# Nanobody variants against an Enterococcus PTS EIIA type-2 domain-containing protein

Target sequence: MNDNLIQLFSETEISNREEAYEFISSQLFSQGSAEALLLKHALYEREETGNIQIDEGVILPHIESELVNQSFVAIIQPKARIQYWSSEIANIELLIVILLSPNESEEGKHKIIDFMRKLADEEFVDRLKTIKTI

Starting nanobody: EVQLVESGGGLVQPGGSLTLSCAASGSYDIKIYTAWYRQAPGKKRELVAGITPGGRAWYMDSVKGRFTISRDNAKNSVYLQMNSLRAEDTAVYYCAALVAQGLKFPQYWGQGTLVTVSS

Predicted structure:
Amino acid sequence: MNDNLIQLFSETEISNREEAYEFISSQLFSQGSAEALLLKHALYEREETGNIQIDEGVILPHIESELVNQSFVAIIQPKARIQYWSSEIANIELLIVILLSPNESEEGKHKIIDFMRKLADEEFVDRLKTIKTI
Amino acid sequence: EVQLVESGGGLVQPGGSLTLSCAASGSYDIKIYTAWYRQAPGKKRELVAGITPGGRAWYMDSVKGRFTISRDNAKNSVYLQMNSLRAEDTAVYYCAALVAQGLKFPQYWGQGTLVTVSS
Repeated sequence: MNDNLIQLFSETEISNREEAYEFISSQLFSQGSAEALLLKHALYEREETGNIQIDEGVILPHIESELVNQSFVAIIQPKARIQYWSSEIANIELLIVILLSPNESEEGKHKIIDFMRKLADEEFVDRLKTIKTI
Repeated sequence: EVQLVESGGGLVQPGGSLTLSCAASGSYDIKIYTAWYRQAPGKKRELVAGITPGGRAWYMDSVKGRFTISRDNAKNSVYLQMNSLRAEDTAVYYCAALVAQGLKFPQYWGQGTLVTVSS
């Protein structure tokens, strides 16, 4: 059903948080659309409720939202490290983005849960920093 | 659900040292990280240091070289060794843990332990 659930984006031209969230929202919605703006806002709001950094140089932007029709996991390798993200987060080399649909299928949910469990494995996270294909 | 209990706070002179402990109990599918945060009076809570269950650690620049985060998985505990303490380190220190539970990444917080650095 959802063959593009987990996708890799290598050599991505993003250098700050605004560019990153614009890139992420553009994978689901047209640039400048109401939905794109609301999704970016939700990503900013998530950071107000807790830290998204999960490992040295690695962040996990994640939300569950009715805006998301099909769940989407993005593994983003910026072309150059993002030096400044926020007052608490710097020098980012990997973004692991999880956008969850509240209506995701059981098969999709299991696949995402399996992926989420692997995030506790430092070797798995290290591999995500350098892989070139999923 | 996860419960976190901090201990080890107190009054210490500038240049002194203190060790904070965070003991975890409860249930979760997977622990992603444990971190120390602090909140000084009138300021926002800020990250101090984080550590994965495998022992990989990261720090805010302001504490690098002075603070060390460590863990003891057998005791389900995480520690913050604070050396060369300064007045600006005065804060309530909180332990926090991010876990995976189903499709969620809930974050749990302890009650906090006060560290006062003063002559």

The site on this EIIA protein combined an acidic patch (Asp55, Glu56, Glu122, Asp126), a loop carrying Asn51 and Ile54, and a largely hydrophobic surface around Leu60, Ile98, Ile112 and Met116. The nanobody's CDR2 faced the acidic patch, CDR1 reached from Ile54 to Arg117, and CDR3 covered the hydrophobic surface. Numbering is sequential along each chain and follows no antibody scheme.

All structures and binding outcomes here were predicted, not measured. Each candidate was made from, and compared with, the baseline, meaning the best design up to that point.

## CDR2 and the acidic patch

The first change was tyrosine in place of Arg56, which formed salt bridges with target Asp55, Glu122 and Asp126. The predicted hold on the target was far looser. The candidate could not be placed reliably, so its contacts were unknown. A bulky neutral ring was probably a poor substitute for a flexible cation among these carboxylates.

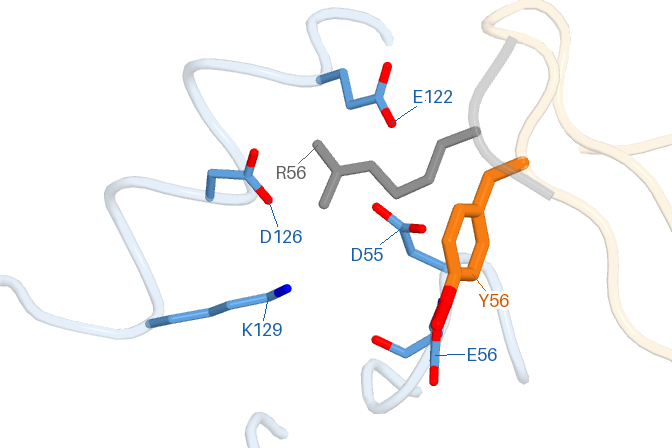
Tyrosine (orange) in place of Arg56 (gray), with target Asp55, Glu122 and Asp126 among the residues in blue. Dashes in these pictures mark polar contacts in a single prediction; the discussion ignores those that don't recur across predictions.

Binder Thr52 lay against target Glu122 and hydrogen-bonded to it. Introducing isoleucine in its place gave a decline in predicted binding. Isoleucine touched target Asp55 and Glu122 without the hydrogen bond, suggesting a cost to covering acids with a nonpolar group. Elsewhere, binder Tyr37 gained a hydrogen bond to target Asn51, while binder Asp29 lost its salt bridge to target Arg117.

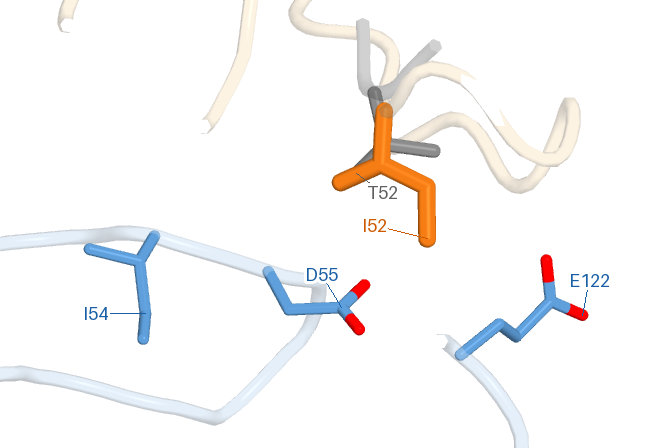
Isoleucine in place of Thr52, with target Ile54, Asp55 and Glu122.

Next came lysine in place of Arg56, the residue bridging three target acids. Predicted affinity was greatly reduced. Lysine kept the salt bridges to Asp55 and Asp126 but lost the one to Glu122, along with a hydrogen bond to that residue's backbone. Binder Asp29 also parted from target Arg117. Positive charge alone seemed insufficient, perhaps because lysine cannot spread its hydrogen bonds as widely as arginine.

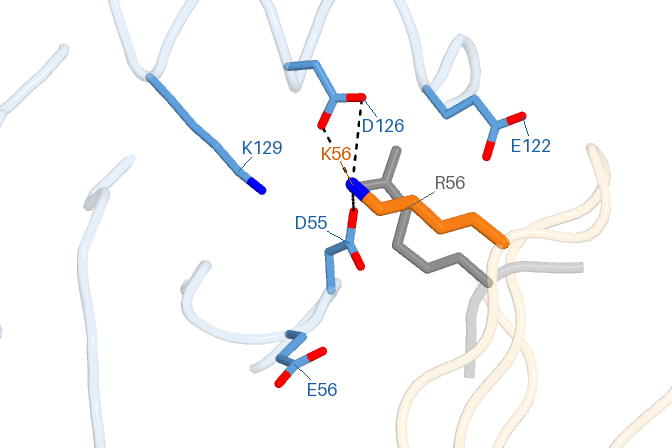
Lysine in place of Arg56, with target Asp55, Glu122 and Asp126.

## CDR1, CDR3 and the Asn51 loop

Leucine went in place of Lys31, which only grazed target Ala120. Next to the baseline, still the starting design, this candidate was predicted to bind better, and it was carried forward. Leucine likewise only grazed Ala120, so its own contacts did not explain the gain. The effect may have been indirect, as binder Thr52 now met target Asp55 and binder Met60 met target Glu88.

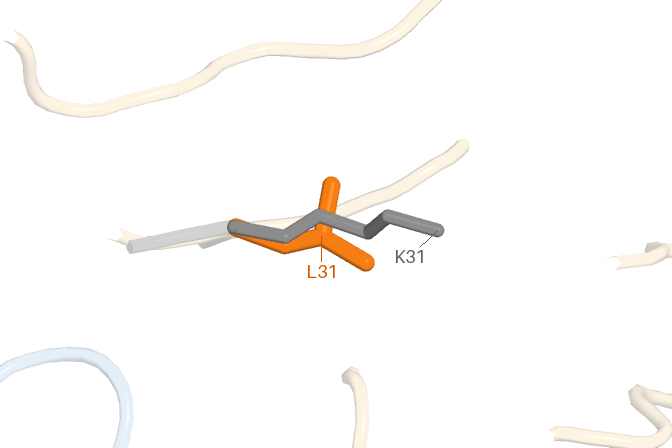
Leucine in place of Lys31, with no target residue near enough to draw.

The next candidate paired alanine in place of Ile30 with glutamate in place of Gln107. Ile30 had rested on target Arg117 and Ala120, and Gln107 had brushed target Gly50 and Asn51. Predicted binding with the pair improved, and both changes joined the baseline. Ala30 kept only the Arg117 contact, and Glu107 remained peripheral. Binder Tyr33 gained a hydrogen bond to target Asn51 and binder Ala100 reached target Met116, though Met60 left target Glu88. The loops may have settled differently, but neither change could be credited alone.

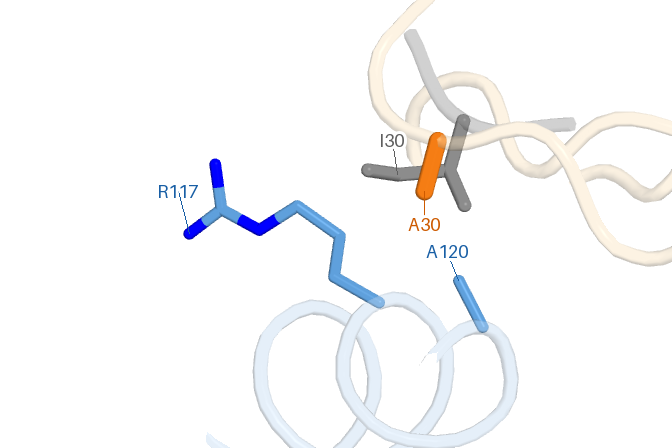
Alanine in place of Ile30, with target Arg117 and Ala120.

Arginine was then put in place of Tyr33, which hydrogen-bonded to target Asn51 and leaned on Ile54. The computed affinity was an improvement over the baseline, and the change was kept. Arg33 retained the Ile54 contact and hydrogen-bonded to the backbone of target Asn51 and Gln53. Framework Tyr37 also engaged the Asn51 backbone. Arginine's several donors probably suited the loop's carbonyls.

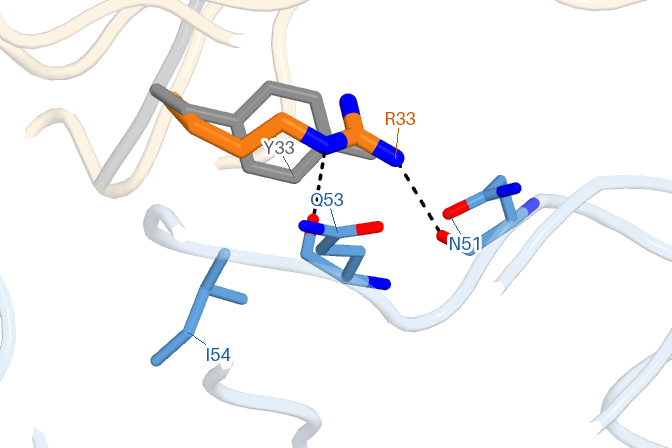
Arginine in place of Tyr33, with target Asn51, Gln53 and Ile54.

In CDR3, the change was methionine in place of Leu98, which lightly touched target Arg46 and Ile54. The modelled hold was neither tighter nor looser, so leucine stayed. Methionine also skimmed target Asn51, Leu60 and His62, apparently too lightly to help, while binder Tyr37 lost its hydrogen bond and Ala100 its contact with target Met116.

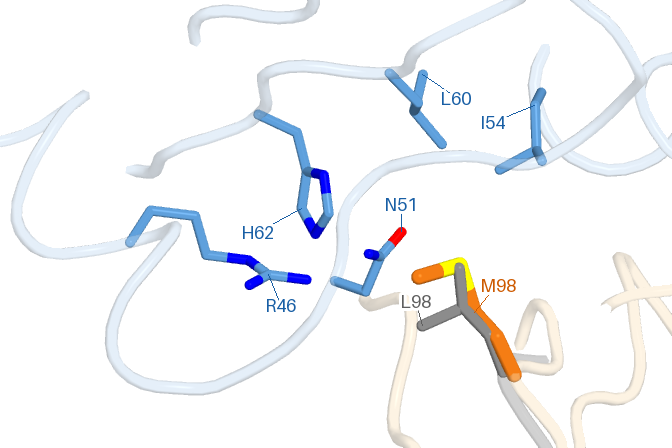
Methionine in place of Leu98, with target Arg46, Asn51, Ile54, Leu60 and His62.

## The acidic patch and the hydrophobic surface

Lysine in place of Thr52 was combined with histidine in place of Arg56. In the baseline, Thr52 touched target Asp55 and hydrogen-bonded to Glu122, while Arg56 formed salt bridges with target Asp55 and Asp126. Introducing both gave no real shift in predicted binding, and neither was kept. Lys52 hydrogen-bonded to the backbone of target Ile54 and Leu119, and His56 to target Asp55 and Glu122. These bonds, with lysine supplying a positive charge, may have offset the loss of arginine, though the changes were not tested separately.

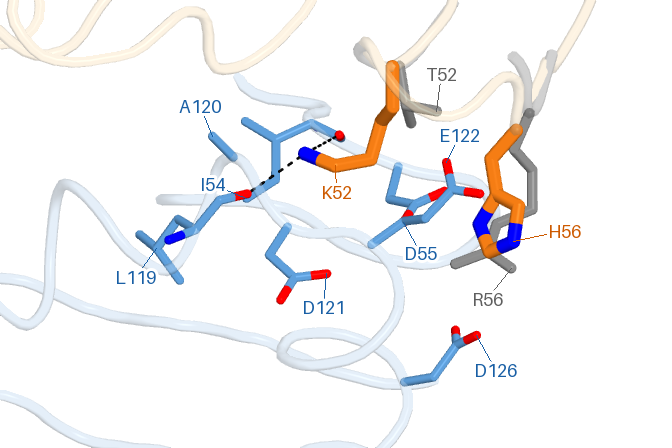
Lysine in place of Thr52 and histidine in place of Arg56, with target Ile54, Asp55, Leu119 and Glu122.

Another candidate carried glutamate in place of Asp29, the salt-bridge partner of target Arg117, and leucine in place of Phe105, which sat on target Leu60, His62, Ile98 and Met116. Predicted affinity was essentially unchanged, and the baseline stood. Glu29 touched Arg117 without the salt bridge, and Leu105 kept His62 and Met116. A smaller hydrophobic side chain seemed adequate, at least in this pairing.

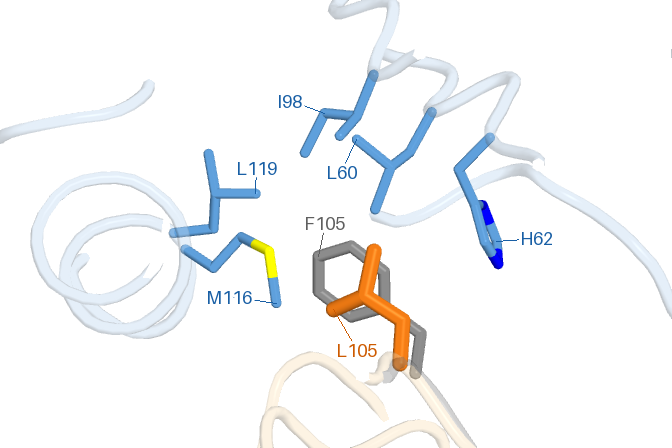
Leucine in place of Phe105, with target Leu60, His62, Ile98 and Met116.

Proline in place of Ile32 came with glutamate in place of Arg56. Ile32 had contacted target Ile54, Leu119 and Ala120, and Arg56 had paired with target Asp55 and Asp126. Next to the baseline, this candidate was predicted to bind far worse. Pro32 lost the Ala120 contact, and the binder's new glutamate lay close to target Asp55, Glu56, Glu122 and Asp126. Charge repulsion was the likely cause, although proline may have contributed.

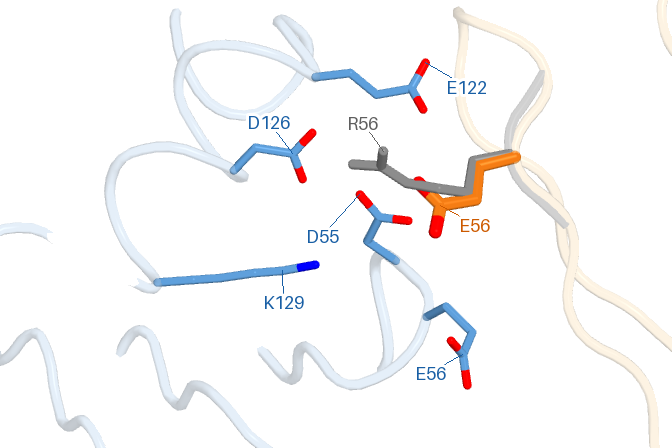
Glutamate in place of binder Arg56, with target Asp55, Glu56, Glu122 and Asp126.

Tyrosine in place of Asp29 and threonine in place of Phe105 again altered the partner of target Arg117 and the ring on the hydrophobic surface. Predicted binding with these changes worsened sharply. Neither new residue kept a consistent contact, the nanobody shifted on the target, and its framework lost packing against target Glu88. Threonine was plausibly too small and polar for this surface, but its effect could not be separated from the tyrosine's.

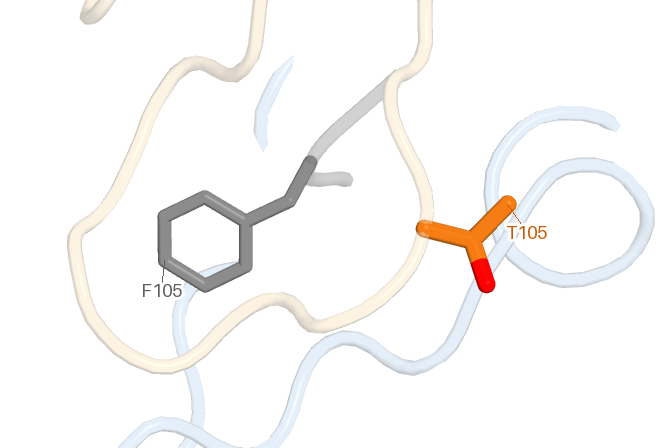
Threonine in place of Phe105, with the old binder overlaid on the new pose and no target residue near enough to draw.

Valine went in place of Ala100, which rested against target Met116. The computed affinity showed no clear departure from the baseline, so alanine stayed. Valine touched the same methionine, and its extra bulk found no new partner.

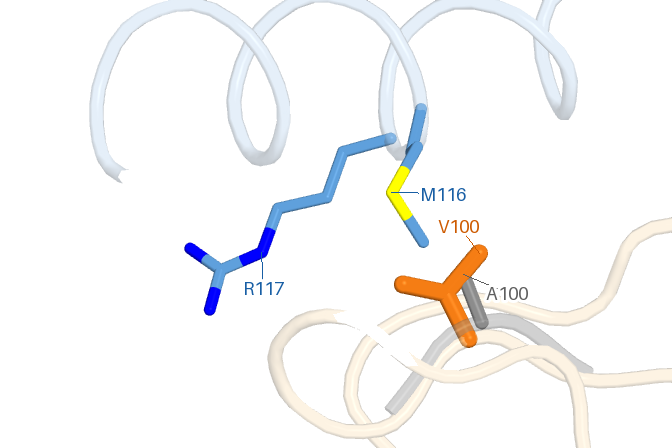
Valine in place of Ala100, with target Met116 and Arg117.

The following change was tyrosine in place of Leu103, which lay along target Lys109, Ile112 and Ile113. The expected hold was about as tight as before, and leucine was retained. Tyrosine kept those contacts, reached target Leu100 and Glu104, and hydrogen-bonded to target Ser71 and the Ser101 backbone. The new bonds may only have repaid the cost of taking the hydroxyl out of water.

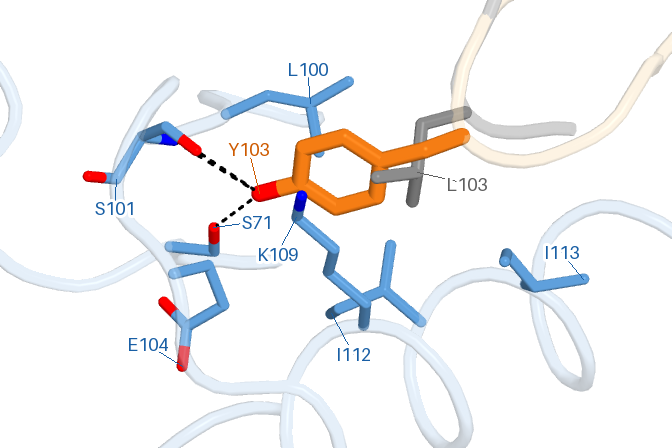
Tyrosine in place of Leu103, with target Ser71, Ser101, Lys109, Ile112 and Ile113.

## Around target Ile54

Glutamine in place of Leu31 was paired with tyrosine in place of Arg33. Leu31 had skimmed target Ala120, and Arg33 had bonded to the backbone of target Asn51 and Gln53. Introducing the pair brought a decline in predicted binding. Gln31 remained peripheral. Tyr33 touched target Ile54 and hydrogen-bonded to Asn51, but the bonds from binder positions 33 and 37 to the loop's backbone disappeared. This agreed with the earlier single change at 33, though glutamine may have shared the blame.

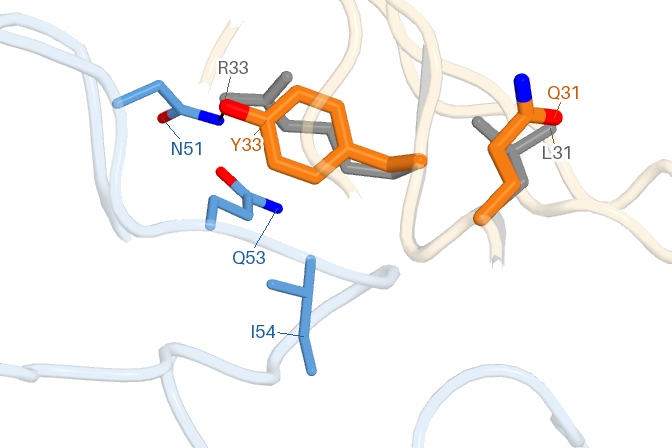
Tyrosine in place of Arg33 and glutamine in place of Leu31, with target Asn51, Gln53 and Ile54.

Arginine was tried in place of Thr52, which contacted target Asp55 and hydrogen-bonded to Glu122. Predicted affinity afterwards was about the same, and the baseline stood. Arg52 gave up Glu122 for a salt bridge with Asp55 and hydrogen bonds to the backbone of target Ile54 and Leu119. One set of polar contacts seemed to substitute for another.

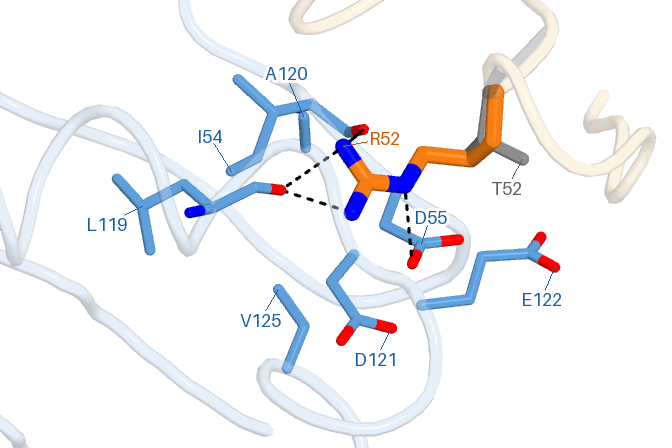
Arginine in place of Thr52, with target Ile54, Asp55, Leu119 and Glu122.

## The whole interface

The best design carried alanine in place of Ile30, leucine in place of Lys31, arginine in place of Tyr33 and glutamate in place of Gln107. It was predicted to bind far better than the start, with a confidently modelled interface.

Final nanobody: EVQLVESGGGLVQPGGSLTLSCAASGSYDALIRTAWYRQAPGKKRELVAGITPGGRAWYMDSVKGRFTISRDNAKNSVYLQMNSLRAEDTAVYYCAALVAQGLKFPEYWGQGTLVTVSS

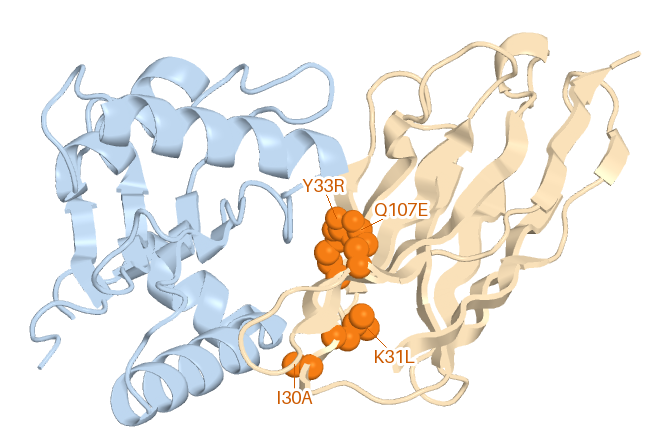
The final complex, with the target pale blue, the nanobody pale orange and the side chains that differ from the start as orange spheres.

At the target's acidic patch, the predictions favored positive charge together with well-placed hydrogen-bond donors. That meant arginine at binder position 56, matched only by histidine accompanied by Lys52, and a hydrogen-bonding side chain at 52, where threonine and arginine served alike. In CDR1 they favored Arg33 against the backbone of the target's Asn51 loop and, for less clear reasons, leucine over lysine at 31. Ala30 and Glu107 were supported only as a pair.

On the hydrophobic surface, the predictions favored sizeable side chains with nonpolar bulk: leucine or tyrosine at binder position 103, and phenylalanine or, in the pairing tested, leucine at 105. Larger or longer side chains at 98, 100 and 103 brought no predicted gain. The changes to avoid were tyrosine or lysine at 56, glutamate at 56 with proline at 32, isoleucine at 52, and threonine at 105 with tyrosine at 29.